Designing a minibinder for a DUF1436 family protein

The target is a DUF1436 family protein from Methylocystis heyeri.

Target sequence: MWPPDPVFSKAERYVRCYRNWQAEAMRRYGYKTKRAFHKNMDWCITKRSEGKITIQPHKRDAKPEYWEDLPSEKDVVIAETNDAAVVGAALRLALERCE

Starting binder: QPSERKELHVFYDPERGKLYVFERDPETGELKLVLRVDLKKGTAVEVSDPSEFGRAVKKLLNPYQ

Structure prediction before any mutation:
């Protein structure tokens, strides 16, 4: 039994997974460069916690693979729900707030 | 439960109509791609077995499944 994977921080593991996906998506869907892949890609993080759903939009950095936080006032926060229309509208709004 | 606290990361390319949903494990930091959506074709594909939260989000993003 070999040892566990090398020790990576949570951020390093995120980046490795992102890069692997980016390479596969570029191959599968014909993105020619990392810049082309990143150019119009919006990114939101959705969390369910403490009776709420929070959807955080992001701003693309000029550097490929980098994103910047937006002010927290841009977050879309709704009460926790299983109503598809409510969650879908919230996600759509958050995606529209991406820069 | 830890699995119920997973973040969903949504990446969306509006030009190509592609939307991708990942679950991030808060313990390890790893991303797991769980859903690919082609909004132009109206299709969605589960890439891996999503958590309960991920399955709920899938129903909301692909009402035609």
């Amino acid at each position: 039994m070999w040892p566990p994977d090398p020790v990576f921080s949570k951020a390093e593991r995120y980046v490795r997974c992102y890069r692997n996906w980016q390479a596969e998506a570029m191959r599968r869907y014909g993105y020619k460069t990392k810049r082309a892949f990143h150019k119009n890609m919006d990114w939101c993080i959705t969390k369910r916690s403490e009776g709420k759903i929070t959807i955080q939009p992001h701003k693309r950095d000029a550097k490929p693979e980098y994103w910047e936080d937006l002010p927290s006032e841009k977050d879309v926060v709704i009460a926790e729900t299983n109503d598809a229309a409510v969650v879908g509208a919230a996600l759509r709004l958050a995606l529209e707030r991406c820069e | 439960q830890p699995s119920e606290r997973k973040e969903l990361h949504v990446f969306y390319d509006p030009e190509r109509g592609k939307l991708y949903v990942f679950e991030r494990d808060p313990e390890t930091g790893e991303l797991k791609l769980v859903l690919r959506v082609d909004l132009k074709k109206g299709t969605a594909v589960e890439v891996s077995d999503p958590s309960e939260f991920g399955r709920a989000v899938k129903k909301l993003l692909n009402p035609y499944q």

All structures and effects described here are predicted by computation, and none has been checked by experiment.

What does H9F/Y12L/D13V do to the starting binder, our first parent sequence? In its first strand, H9 hydrogen bonds to target W43 and packs against Y14 and I45, Y12 pairs its backbone with target D42, and D13 hydrogen bonds to target Y31. Predicted affinity decreases sharply, so the parent stays. The binder shifts, losing both side-chain hydrogen bonds and the backbone pairing with target D42 and C44. Disturbed strand pairing is a likely cause, though no single replacement can be blamed.

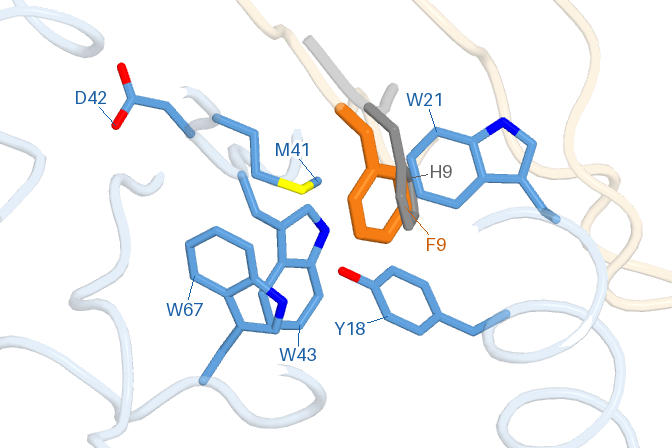
H9F near target Y18, M41 and W43, with the old binder overlaid on the new pose; old side chains are gray, new ones orange and target residues blue. Each close-up shows one of several predicted models, with close polar atoms joined by dashes; a bond that most other predictions lack is treated as absent in the text.

How does F11I/Y20W/R24F/G29H fare? Binder F11 lies among target Y18, W21, M41, W43 and W67, and Y20 rests on target W21 and Y29. Binder R24 bonds to the target K10 backbone, which G29 only grazes. The variant is predicted to be tolerated, without displacing the parent. I11 loses target Y18 and W67, but W20 reaches M41 and H29 takes over the bond to K10, so gains may offset losses.

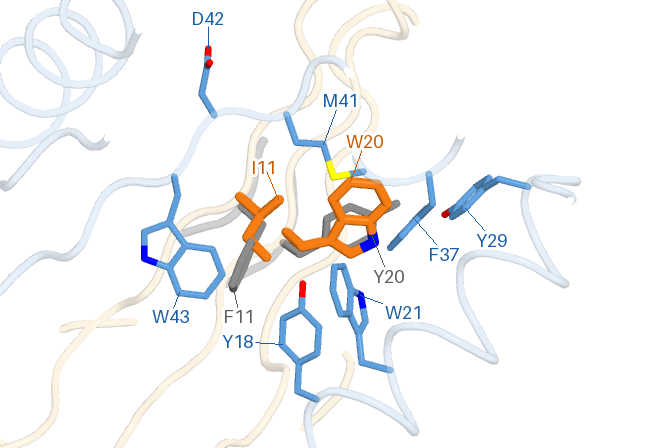
F11I and Y20W with target Y18, W21, Y29, M41 and W43.

What about E7Y/Y20F/P26Y/L31Y? Binder E7 forms a salt bridge with target K47, P26 bonds through its backbone to target K10, and Y20 and L31 lie on target aromatic rings. Predicted affinity is essentially unchanged, and the parent stays. Y7 keeps the packing on target I45 and K47 without the salt bridge, while Y26 adds a backbone bond to target Y14. The charge pair appears dispensable in this combination.

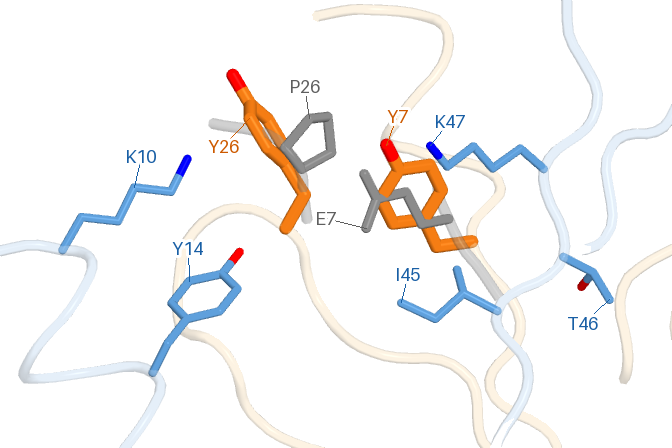
E7Y and P26Y with target K10, Y14, I45 and K47.

What follows from E4Q/H9M/E27Y? The binder's two loop glutamates only brush target R48 and K10, whereas H9 sits against target Y14, W43 and I45. This variant is expected to reduce affinity and is dropped. The pose shifts, and M9 retains only packing on target W43. Both variants that replace H9 move the binder, suggesting that its compact, polar ring helps seat the strand, although neither isolates it.

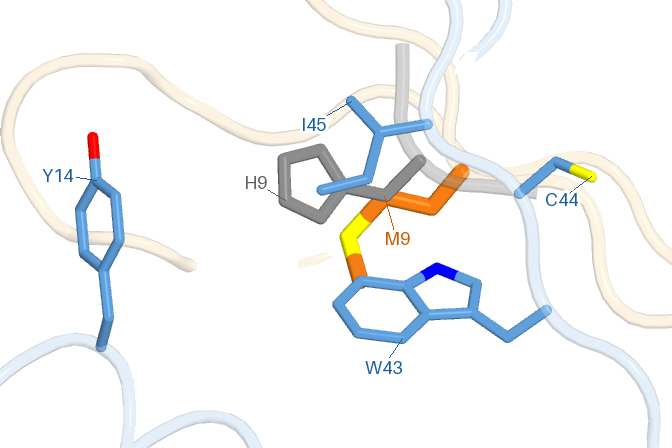
H9M with target Y14, W43 and I45.

How does the binder respond to E7L/R24K/F53I? E7 pairs with target K47, R24 contacts target K10 and Y14, and F53, in the binder's helix, packs on target T46 and R48. The combination is predicted to be damaging and is set aside. I53 keeps its partners, but L7 loses the salt bridge and target I45, and K24 loses the bond to target K10. Since the bridge and that bond were each lost earlier at no net cost, accumulated small losses may be responsible.

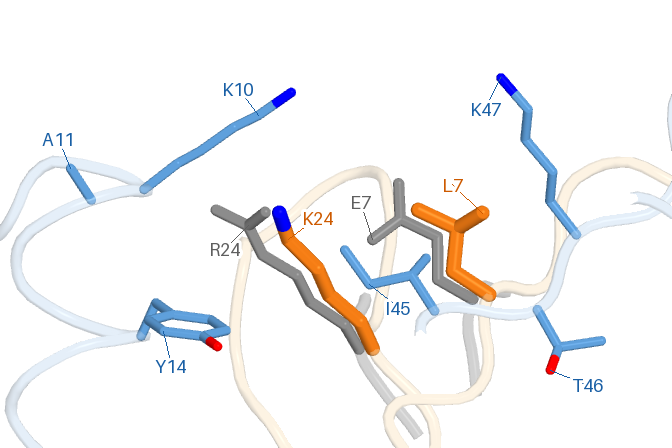
E7L and R24K with target K10, Y14, I45 and K47.

What happens with P14R/E15K/P63L/Y64F? In the loop after the binder's first strand, P14 skims target N40 and D42, and E15 hydrogen bonds to N40. Binder P63 and Y64 have no steady partners. Predicted affinity increases, and this becomes the parent sequence. R14 forms a salt bridge with target D42, despite nearby R60, and bonds to the backbones of target K39 and N40. Unlike proline, it has a backbone NH to donate. L63 also packs on target A85 and G88, so either region could supply the gain.

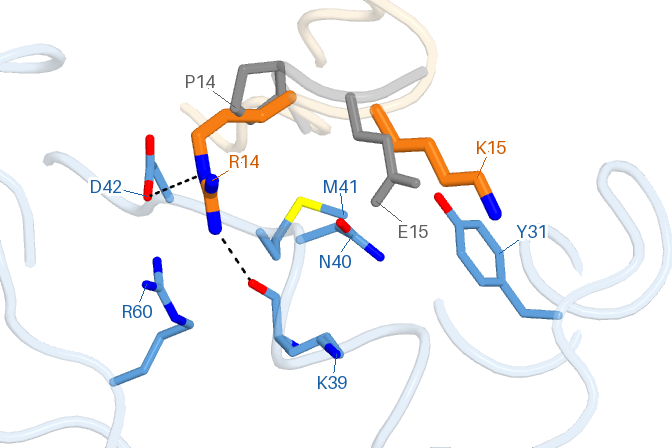
P14R and E15K with target Y31, K39, N40, D42 and R60.

Does S3D matter? Binder S3 lies near the start of the chain, with no steady target contact. Predicted affinity holds level, and serine is kept. D3 finds no partner either, probably leaving its charge in solvent.

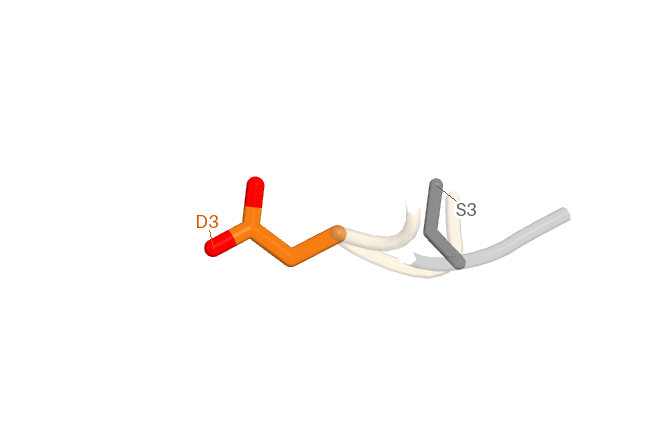
S3D, with the old binder overlaid on the new pose and no target residue close enough to draw.

What is the effect of Y12F? Binder Y12 pairs its backbone with target D42 and packs on L95. The replacement is predicted to be tolerated but is not adopted. F12 preserves both interactions, so the hydroxyl seems to contribute little.

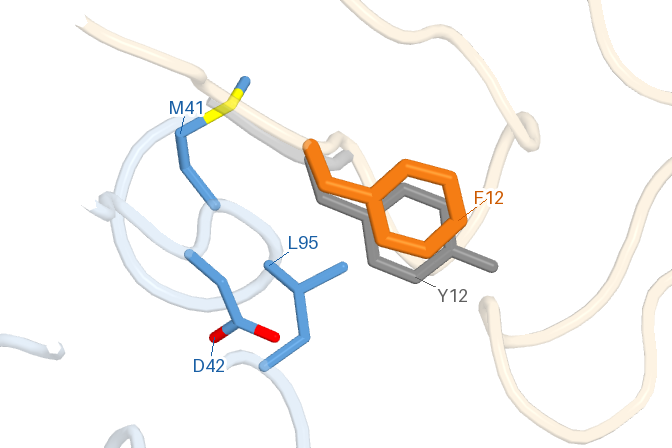
Y12F with target M41, D42 and L95.

What does the charge reversal R16E do? Binder R16 bonds to the target Y29 backbone and lies against Y29 and Y31. Little change in affinity is expected, and the parent stands. E16 keeps only the packing on target Y31, suggesting that the arginine's loop hydrogen bond is worth little.

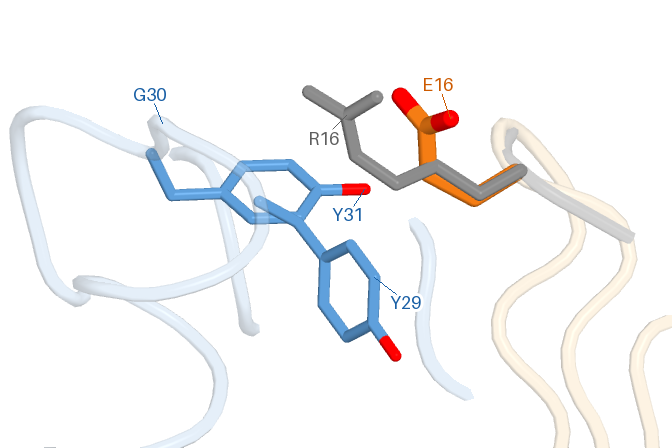
R16E with target Y29, G30 and Y31.

And P26K? Binder P26 makes a backbone hydrogen bond to target K10. The predicted effect is neutral, so proline remains. K26 makes the same bond, which plausibly depends little on the side chain.

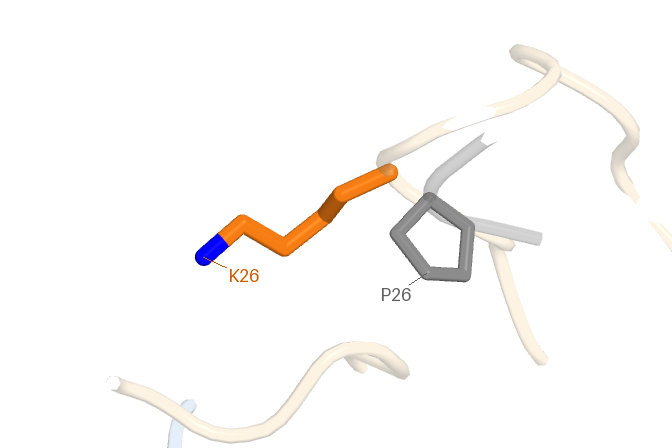
P26K, with no target residue close enough to draw.

How does R5N/R16E/K18V/E27K compare with the parent? Binder R5 and E27 graze target R48 and K10, respectively, while R16 and K18 both lie against target Y29. Predicted affinity is about the same, and the set is not kept. E16 and V18 still pack on target Y29, N5 has no steady partner, and K27 remains marginal. The packing survives, though opposing effects could be hidden in the group.

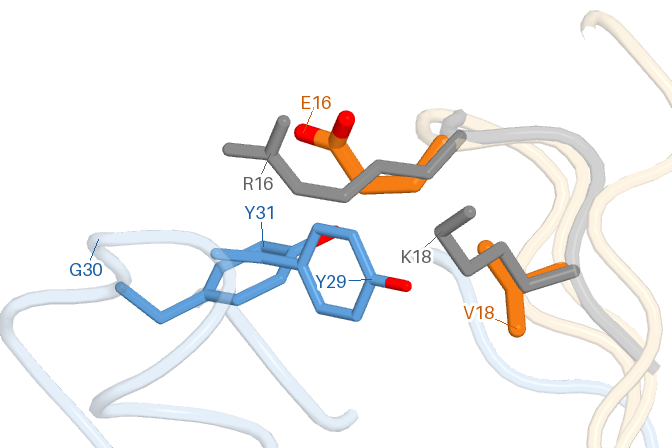
R16E and K18V with target Y29, G30 and Y31.

What comes of A56L/L60A in the binder's helix? A56 hardly reaches target A84, and L60, one turn along, packs on target G88. The pair is expected to enhance affinity and is carried forward. L56 now packs on target N82, A84 and V87, and A60 settles against V87. Moving the bulk by one turn probably fits the target helix more closely, although the two replacements are not tried separately.

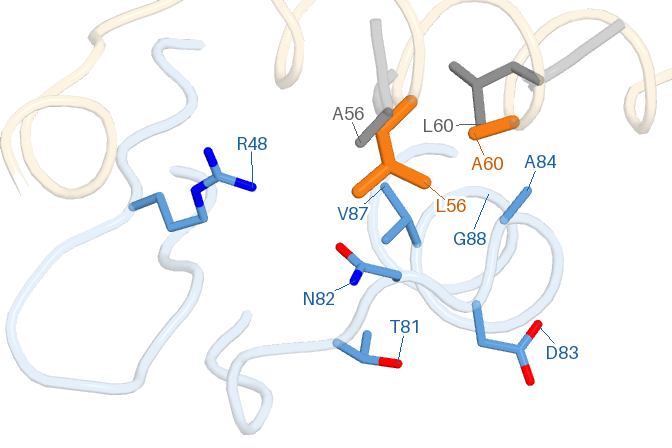
A56L and L60A with target N82, A84, V87 and G88.

What about A60I/F64E in the same helix? Binder A60 touches target V87, and F64 by now lies across target G88, L91, R92 and L95. Predicted affinity decreases, so the parent is retained. I60 makes only glancing contact with target G88, and E64 trades the ring's packing for a salt bridge with target R92. An exposed charge pair may be poor compensation for covering hydrophobic surface, and the branched isoleucine may also fit badly.

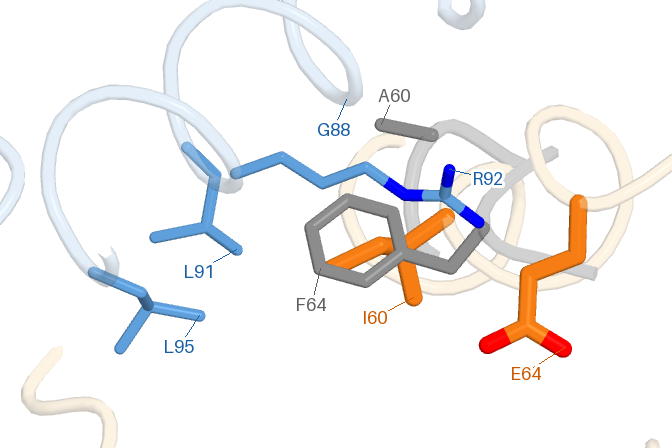
A60I and F64E with target G88, L91, R92 and L95, the old binder overlaid on the new pose.

Does R24E shift the balance? In this parent, binder R24 packs on target Y14. The reversal is predicted to be tolerated, and is not taken up. E24 leaves that ring and only brushes target R13, so the arginine's contact appears to add little.

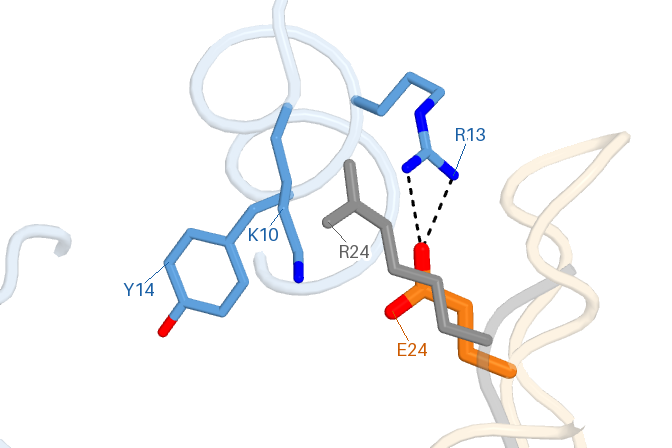
R24E with target K10, R13 and Y14.

What does K18V do alone? Binder K18, in the second strand, packs on target Y29. The replacement is predicted to be advantageous and joins the parent sequence. V18 touches the same ring, while binder Y20 loses its hold on it, so the contacts do not explain the gain. Valine's preference for strands might help, but it showed no net benefit earlier, with other replacements and a different parent.

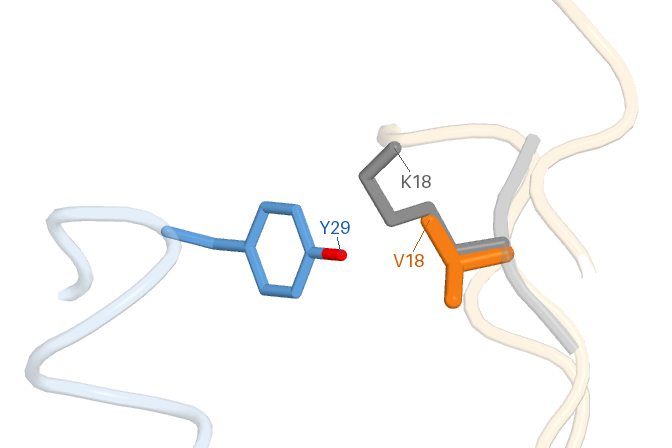
K18V with target Y29.

How does L19F/R24W/E27K perform? Binder L19 and E27 are at the edge of contact with target L95 and K10, respectively, and R24 rests on target Y14. Predicted affinity increases, giving a new parent sequence. F19 packs on target L95, W24 lies against target Y14, and binder H9 gains a hydrogen bond to Y14. K27 remains peripheral. The larger rings may cover these surfaces better, though their shares are unknown and F24 brought no net gain in an earlier combination.

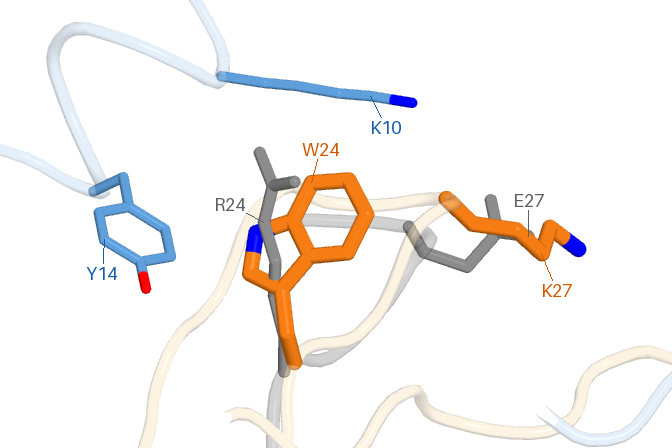
R24W and E27K with target K10 and Y14.

What results from L8I/R36K/L56I? Binder L8 pairs its backbone with target T46, R36 lies against the like-charged target R28, and L56 contacts target N82, A84 and V87. Affinity is expected to stay much the same, and the parent is unchanged. I8 preserves the pairing, and K36 bonds to target Y29. I56 loses target V87, but binder F53 picks it up, so these conservative replacements seem merely to redistribute contacts.

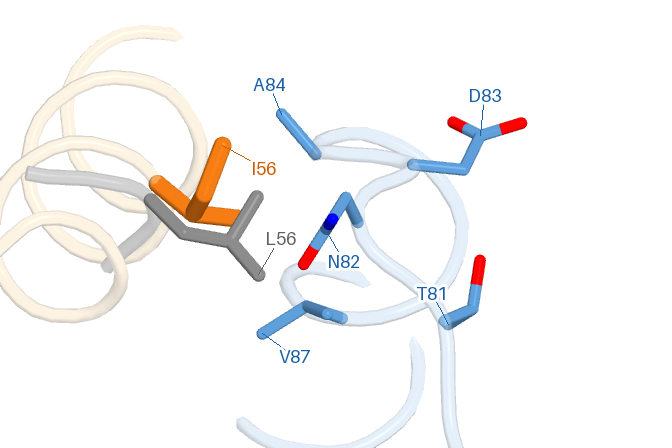
L56I with target N82, A84 and V87.

What is the effect of R14Q/L31Y/V57D? Binder R14 engages target K39, N40 and D42, L31 packs on target Y14 and C17, and V57 grazes target V87. The variant is predicted to be tolerated and does not replace the parent. Q14 keeps the backbone bond to target N40 and hydrogen bonds to D42, binder Y31 keeps the leucine's partners, and D57 stays marginal. Hydrogen bonding at position 14 may therefore serve as well as a salt bridge.

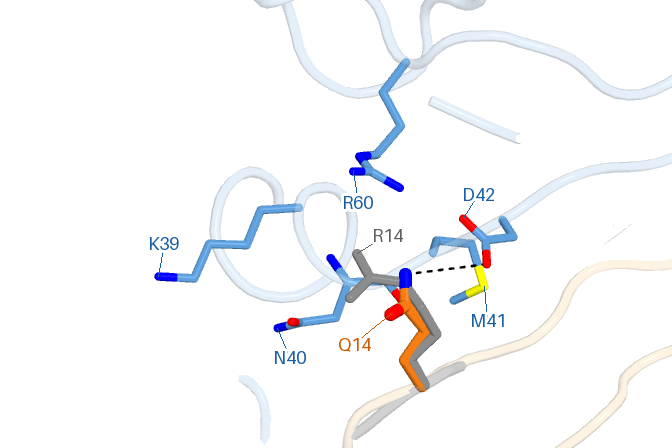
R14Q with target K39, N40, D42 and R60.

The best design overall carries P14R/E15K/K18V/L19F/R24W/E27K/A56L/L60A/P63L/Y64F. Its interface is confidently modelled, and its predicted affinity is far higher than that of the starting binder.

Final binder: QPSERKELHVFYDRKRGVFYVFEWDPKTGELKLVLRVDLKKGTAVEVSDPSEFGRLVKKALNLFQ

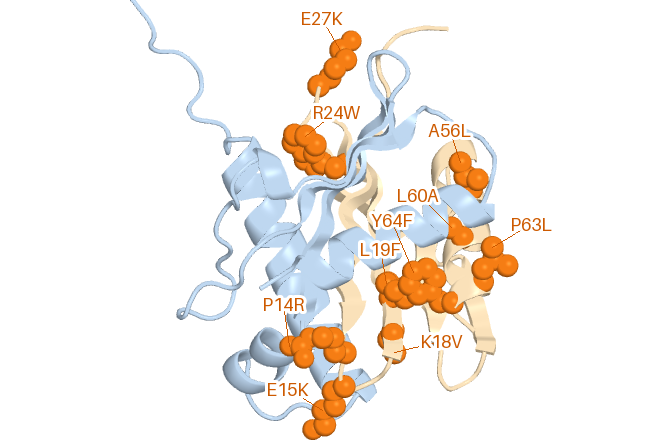
The final complex, with the target pale blue, the binder pale orange and side chains that differ from the start shown as orange spheres.

The predictions favor a binder strand whose positions 8, 10 and 12 pair with the backbone of target T46, C44 and D42. Along it, they support histidine at 9, a hydrophobic residue at 11 against target W21, M41 and W43, and an aromatic ring at 12. Aspartate at 13 bonds to target Y31, and arginine or glutamine at 14 can engage target N40 and D42.

Around this strand, the favored binder has valine at 18 on target Y29 and aromatic rings at 19 and 24 on target L95 and Y14. Against the target helix from A84 to L95, it places leucine or isoleucine at 56, alanine at 60, leucine at 63 and phenylalanine at 64. Most of these preferences come from grouped replacements. The predictions discourage making the first strand's polar positions hydrophobic, combining E7L/R24K/F53I, or pairing bulk at 60 with a charge at 64, and they show little reward for changing charge alone at binder positions 3, 16, 24 and 26.